Mutations in an antibody Fv against a FeoA-like domain

The target was a ferrous iron transporter FeoA-like domain-containing protein from Verrucomicrobiota.

Target sequence: MLPVIPKLTLSTAKCGEQLRVRHICPDCPHCVRLRELGFRDHVVVRKIADGAAVICLLMGTRLALGRELCDHVEVERFAA

Starting Fv, numbered sequentially along each chain: VH: DVQLQESGPSLVKPSQTLSLTCSVTGDSIKDSLWSWIRKFPGNRLEYMGYVYNDEIKFYNPSLKSRISITRDTSKNQYYLDLNSVTTEDTATYYCANSNLDYWGQGTLVTVSA VL: DIVLTQSPATLSVTPGNSVSLSCRASQSINGVLHWYQQKSHESPRLLIKFASTLVSGIPSRFSGSGSGTDFTLSINSVETEDFGMYFCQQSYDELDTFGGGTKLEIK

Modelled complex:
């Protein structure tokens, strides 16, 4: 059984999912980089591909993200 | 600053493969997505696809059986191959970055017997 | 595919007058629409991104609006260097699509 629900991140989300960013930490170097790329709380992102990098559409902008950055993007599934 | 330039033949015969090169200067292609777009006579633009690496690519479904986009990071180049061409593939071909804010100059490719 | 329909196909204007170019999407694209100018023998040049954000270096006489399916590019007081083709483009979906273009020509 699953008594604890793990946090969903851009790293662990499935390709094709439409997601909303729950949290970007204000202090860490990875999160500073993510904010420079346009990530912030509540923005919509779609995960497109997962491999050597994660490809996503962030508000209509294509990004290729290293996996260490994706681990820092806590997300939730976006219901239409 | 990033600059892109297309090169390749200007004339291709029907049923052959159209092959183009995009040379990128000012940044490495390794960690970004790179696109091909074409403009037909009559000013219709068509997005053809992008490449990130050997595994992560996207092709316009209308071209999927005929198109291949590849790259060579050691030359800082990426490539378009479009097989089984017809006269309907006559167009100006552009390379561009992921979000289409940097474009090459374009190269006219005519498909004719 | 998301279809973008531009109108009019051709727009003739005397320099100094203002114009509006229309782009309609076949579905809502949440404002993820961009405008390009292309002059003869040149590559497309991005003018407006995300419906209304003016790109750095583009003259302020250009502006954009719209958010659902109906988008407008406006040029206040057209100048002679503004003549050429104008295209809208969406990146809401993984497959980018372009409108058919509007030719802006001198009257």

All structures and binding outcomes here were computed, not measured.

1. This variant had leucine in place of heavy-chain Ile29 and asparagine in place of heavy-chain Ile56; predicted binding was greatly diminished. Ile29 had made no steady contact, whereas Ile56, in CDR-H2, had rested against target Gly51 and Ile55. No reliable pose emerged. A polar amide may have suited that nonpolar patch poorly, though the mutations were not separated.

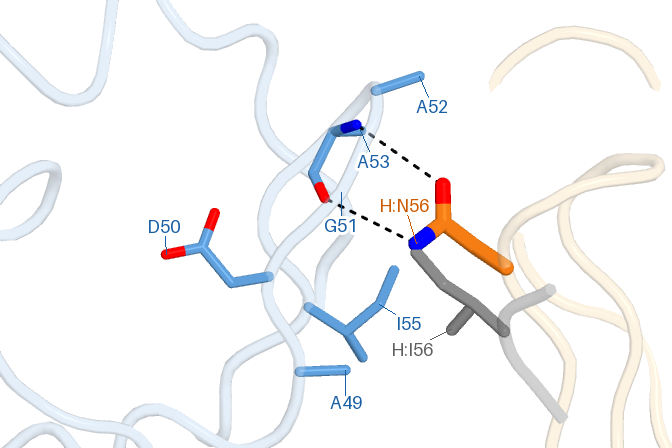
Asparagine in place of heavy-chain Ile56 near target Gly51 and Ile55, with the old side chain gray, the new one orange and target residues blue. Dashes in these pictures mark polar contacts in a single prediction; the text counts only contacts that most of the models share.

2. Tryptophan in place of heavy-chain Tyr52, with aspartate in place of heavy-chain Asn53, lowered predicted affinity. Tyr52 had covered target Ala53, Ile55 and Ala64, while Asn53 only grazed Ala52. The variant could not be placed with confidence, so the larger ring and the added charge both remained possible causes.

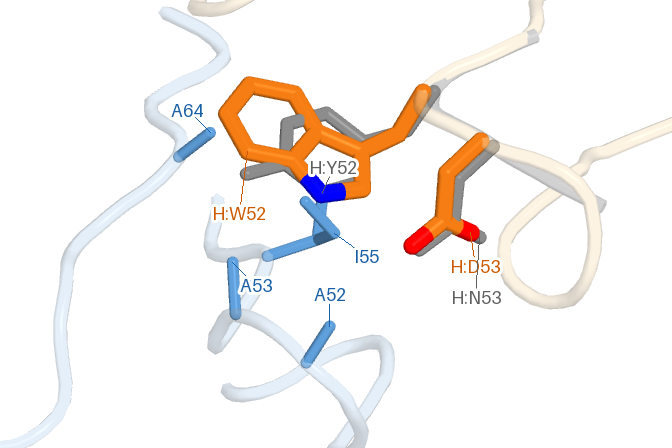
Tryptophan and aspartate in place of heavy-chain Tyr52 and Asn53, with target Ala52, Ala53, Ile55 and Ala64.

3. With methionine in place of heavy-chain Tyr52 and threonine in place of light-chain Phe50, modelled binding trailed the baseline badly. Phe50, in CDR-L2, had brushed target Met59 and Thr61. The pose became uncertain, perhaps because flat aromatic surfaces gave way to a flexible chain and a short polar one.

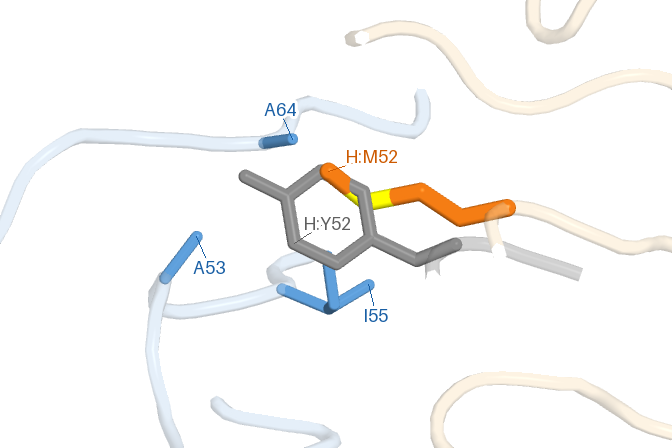
Methionine in place of heavy-chain Tyr52, with target Ala53, Ile55 and Ala64.

4. For threonine in place of light-chain Val32, the predicted outcome was a gain of affinity. Both residues lay against target Gly60 from CDR-L1, so the contacts did not explain the gain. Threonine keeps valine's branched shape and adds a hydroxyl, which might suit the exposed backbone of a glycine loop. This variant became the baseline.

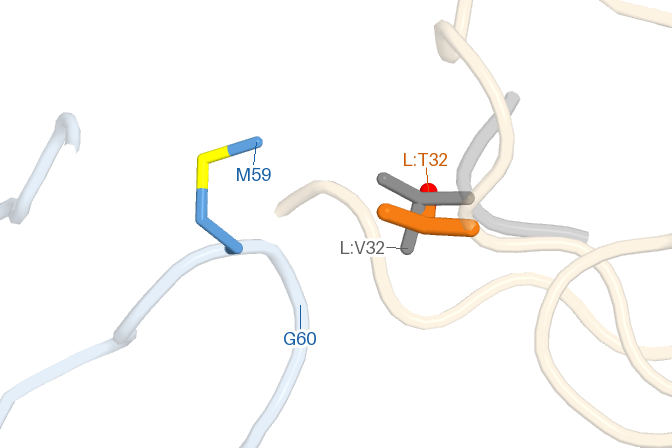
Threonine in place of light-chain Val32, with target Met59 and Gly60.

5. Compared with the baseline, the variant carrying phenylalanine in place of both heavy-chain Tyr50 and heavy-chain Asn99 showed a large loss of predicted affinity. Tyr50 had leaned on target Arg62, and Asn99, in CDR-H3, had hydrogen-bonded to that arginine's backbone. No dependable pose was found. A phenyl ring cannot make Asn99's bond, although the missing tyrosine hydroxyl may also have mattered.

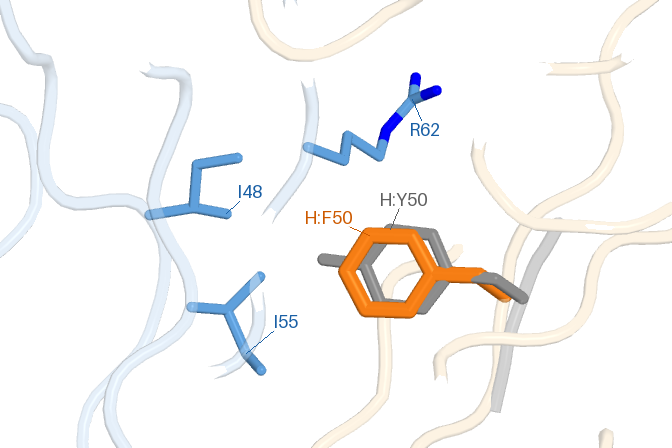
Phenylalanine in place of heavy-chain Tyr50, with target Ile48, Ile55 and Arg62.

6. Isoleucine in place of heavy-chain Leu33, with threonine in place of heavy-chain Lys57, gave a computed gain. Ile33, in CDR-H1, kept leucine's contacts with target Ile55 and Ala64 and also reached Arg62, while heavy-chain Ser98 gained a hydrogen bond to the Arg62 backbone. Position 57 had no steady contact before or after. A better fit at position 33 was plausible but not isolated, and both mutations were carried forward.

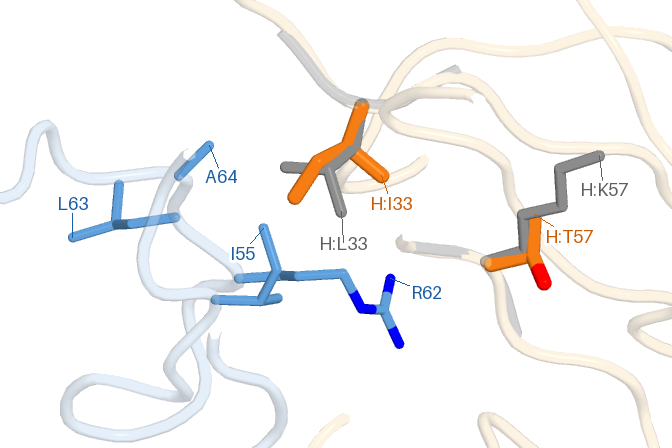
Isoleucine and threonine in place of heavy-chain Leu33 and Lys57, with target Ile55, Arg62, Leu63 and Ala64.

7. The next variant had arginine in place of light-chain Ser91; predicted binding fell sharply. Ser91, in CDR-L3, had touched target Gly60 and hydrogen-bonded to its backbone. Arginine kept both interactions and reached Leu57 and Arg62, but brought its positive charge close to that of Arg62. Light-chain Glu94 also lost its backbone hydrogen bond to Arg62. Repulsion and crowding probably outweighed the extra packing.

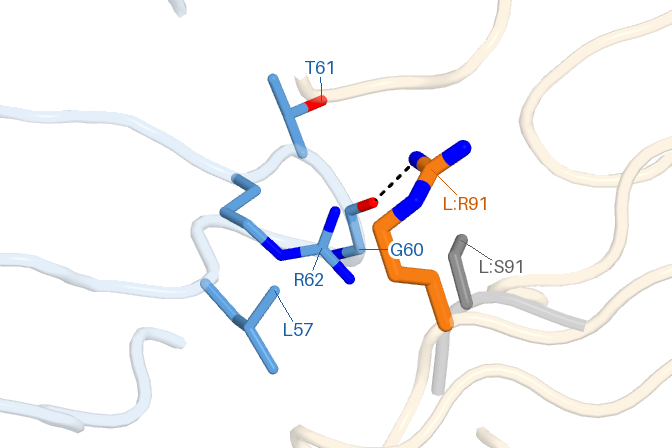
Arginine in place of light-chain Ser91, with target Leu57, Gly60, Thr61 and Arg62.

8. Serine in place of heavy-chain Asn53, with alanine in place of light-chain Ser91, reduced the expected affinity. Ser53 gave up a faint contact with target Ala52. Ala91 still touched Gly60 but had no hydroxyl to bond with its backbone, which seemed the likelier cost of the two.

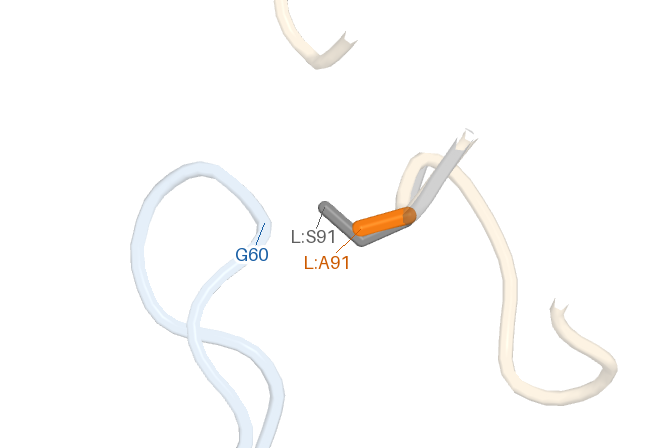
Alanine in place of light-chain Ser91, with target Gly60.

9. With isoleucine in place of both heavy-chain Asn99 and light-chain Thr32, predicted binding fell far behind the baseline. Asn99 had packed against target Thr61 and Arg62 besides making its hydrogen bond, and Thr32 had sat against Gly60. No convincing pose remained. Both mutations removed polar groups beside this stretch of target backbone, and either could have contributed.

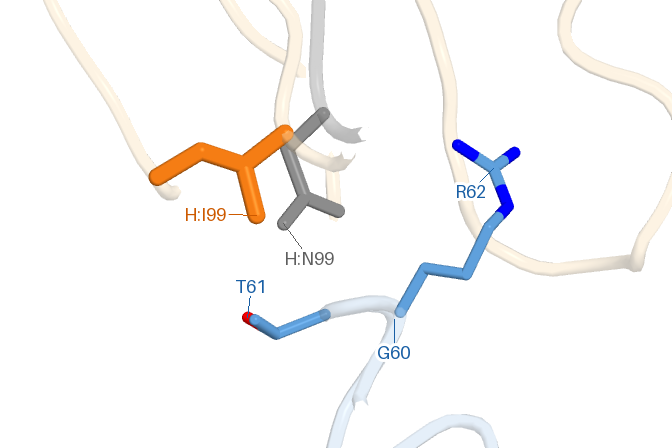
Isoleucine in place of heavy-chain Asn99, with target Gly60, Thr61 and Arg62.

10. For phenylalanine in place of heavy-chain Tyr52 and proline in place of light-chain Thr32, the prediction was a loss of affinity. Phe52 still covered target Ala53, Ile55 and Ala64, and Pro32 still met Gly60, so the contacts offered no explanation. Each position lost a hydroxyl, and proline may also have constrained CDR-L1.

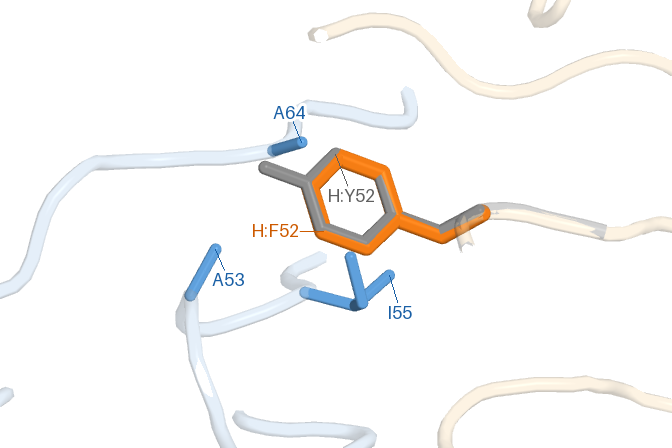
Phenylalanine in place of heavy-chain Tyr52, with target Ala53, Ile55 and Ala64.

11. Relative to the baseline, the variant with threonine in place of light-chain Asp96 showed about the same predicted affinity. Asp96, in CDR-L3, had formed a salt bridge with target Arg62, whereas threonine made no steady contact. The bridge apparently added little net benefit, perhaps because burying charges has its own cost. The baseline kept Asp96.

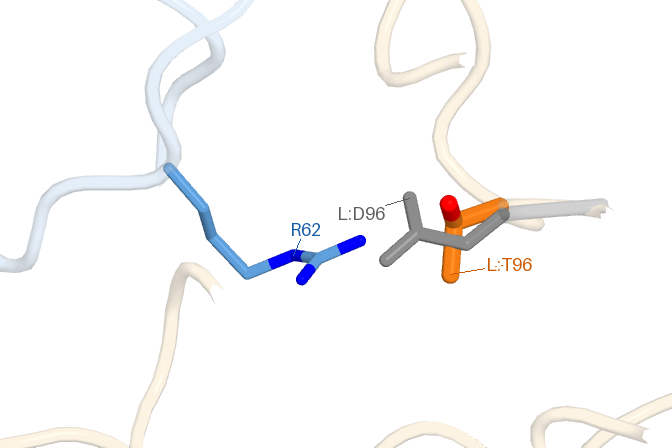
Threonine in place of light-chain Asp96, with target Arg62.

12. Lysine in place of heavy-chain Ile56 gave a large computed loss. Isoleucine had packed against target Gly51 and Ile55, but the lysine variant had no trustworthy pose. This single mutation, consistent with variant 1, suggested that the patch needed a hydrophobic partner.

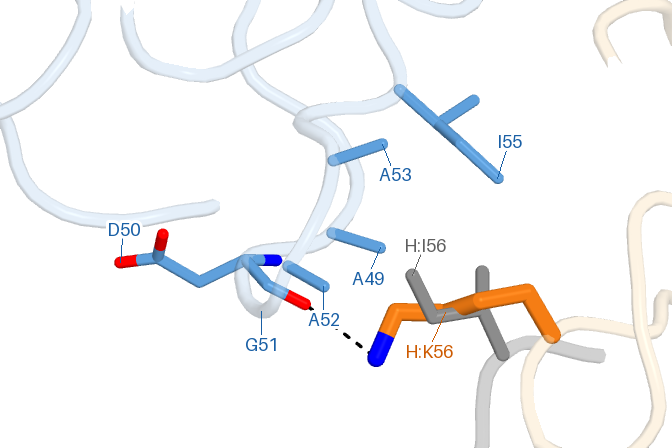
Lysine in place of heavy-chain Ile56, with target residues Ala49 through Ala53 and Ile55.

13. This variant had leucine in place of heavy-chain Asn99; modelled binding was strongly diminished, and the pose was unresolved. Leucine is close to asparagine in size but cannot hydrogen-bond to the target Arg62 backbone through its side chain. Loss of that bond was a likely cause and also fitted variants 5 and 9.

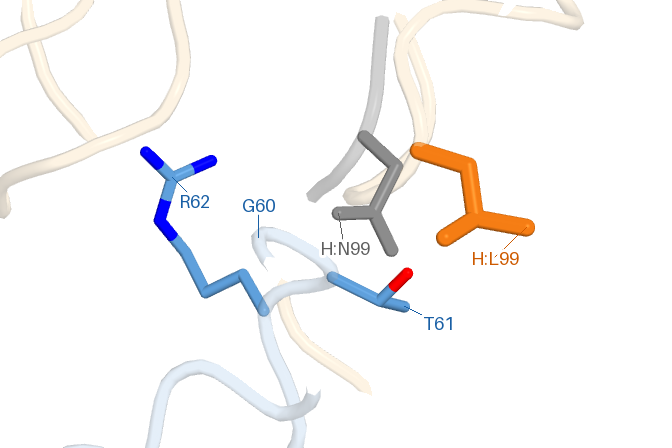
Leucine in place of heavy-chain Asn99, with target Gly60, Thr61 and Arg62.

14. Proline in place of heavy-chain Asn53, with asparagine in place of light-chain Ser91, lowered predicted affinity severely. The old residues had skimmed target Ala52 and bonded to Gly60, respectively, and the new ones could not be placed reliably. Proline may have distorted CDR-H2, or asparagine may have been too large for serine's site.

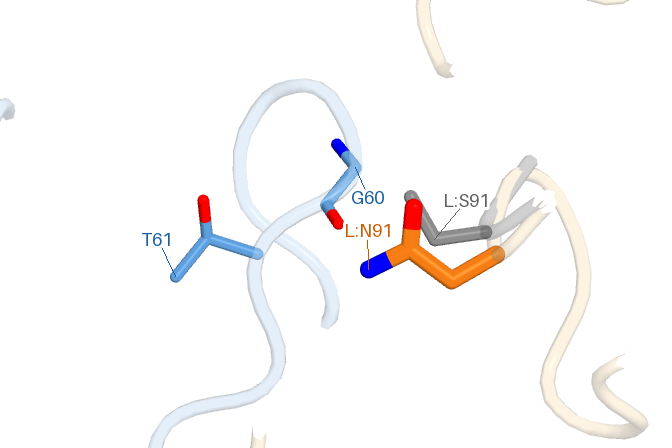
Asparagine in place of light-chain Ser91, with target Gly60 and Thr61 and the variant laid onto the earlier design's pose.

15. With aspartate in place of both heavy-chain Ser98 and light-chain Tyr92, predicted binding surpassed the baseline. Asp98, in CDR-H3, kept the hydrogen bond from its own backbone to target Arg62 but lost serine's bond to the Arg62 backbone. In CDR-L3, Tyr92 had grazed Gln18 and Leu57, while Asp92 grazed Arg46 and Leu57. These contacts hardly explained the gain, though added negative charge near the target's arginines may have helped. Both mutations entered the baseline.

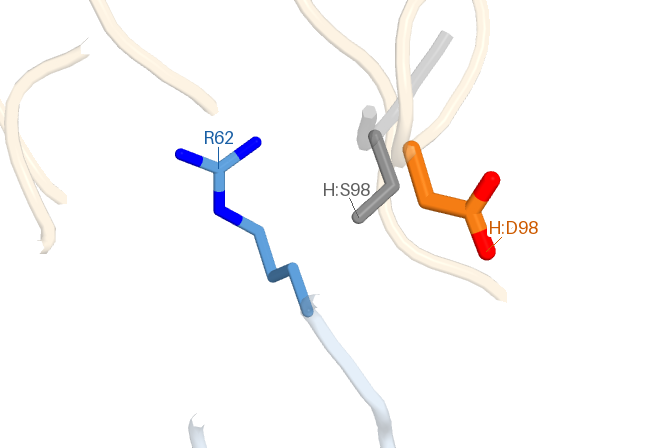
Aspartate in place of heavy-chain Ser98, with target Arg62.

16. For glutamine in place of heavy-chain Ile33 and arginine in place of heavy-chain Tyr50, the predicted outcome was a large loss of affinity. Gln33 hydrogen-bonded to the target Arg62 backbone but no longer touched Ile55 or Ala64, and Arg50 set a like charge beside Arg62. The pose shifted. Heavy-chain Tyr47 lost its hydrogen bond to Arg62, heavy-chain Tyr52 left Ala53, and heavy-chain Ile56 slid from Ile55 to Ala53. Light-chain Asp92 gained a salt bridge and a backbone hydrogen bond with Arg46, which apparently could not offset the repulsion and lost packing.

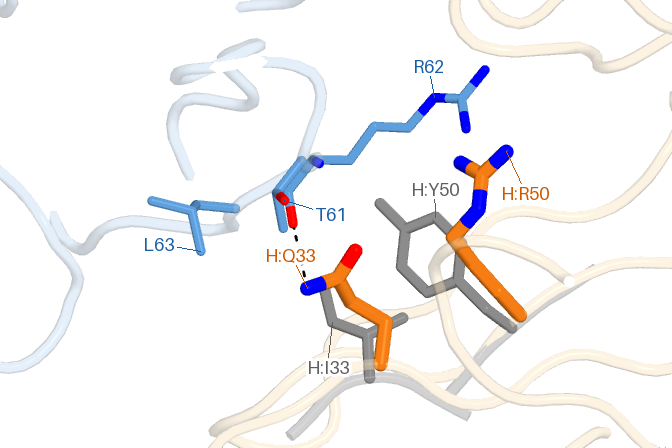
Glutamine and arginine in place of heavy-chain Ile33 and Tyr50, with target Thr61, Arg62 and Leu63 and the old binder laid onto the new pose.

The best design was variant 15, carrying heavy-chain Ile33, Thr57 and Asp98 and light-chain Thr32 and Asp92. Its predicted binding was far better than that of the starting Fv, and its interface was modelled with moderate confidence.

Final Fv: VH: DVQLQESGPSLVKPSQTLSLTCSVTGDSIKDSIWSWIRKFPGNRLEYMGYVYNDEITFYNPSLKSRISITRDTSKNQYYLDLNSVTTEDTATYYCANDNLDYWGQGTLVTVSA VL: DIVLTQSPATLSVTPGNSVSLSCRASQSINGTLHWYQQKSHESPRLLIKFASTLVSGIPSRFSGSGSGTDFTLSINSVETEDFGMYFCQQSDDELDTFGGGTKLEIK

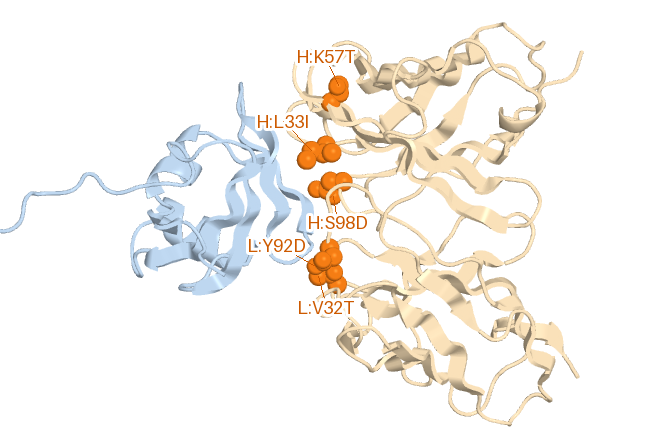
The whole final complex, with the target pale blue, the binder pale orange and side chains that differ from the start as orange spheres.

Overall, the predictions favored hydrophobic cover for the target surface formed by Gly51, Ala53, Ile55 and Ala64, supplied by isoleucine at heavy-chain positions 33 and 56 and tyrosine at heavy-chain 52. Along target Gly60 to Arg62, they favored compact polar side chains: heavy-chain Asn99 and light-chain Ser91 to hydrogen-bond with the backbone, and light-chain Thr32 against Gly60.

The target's arginines appeared to suit neutral or acidic neighbors. Arg62 was met by heavy-chain Tyr47, Tyr50 and Asp98 and light-chain Glu94 and Asp96, although the Asp96 salt bridge seemed dispensable, and Arg46 paired with light-chain Asp93. The predictions argued against positive charge beside Arg62, polar or charged residues over Ile55, and nonpolar replacements for Asn99 or Ser91.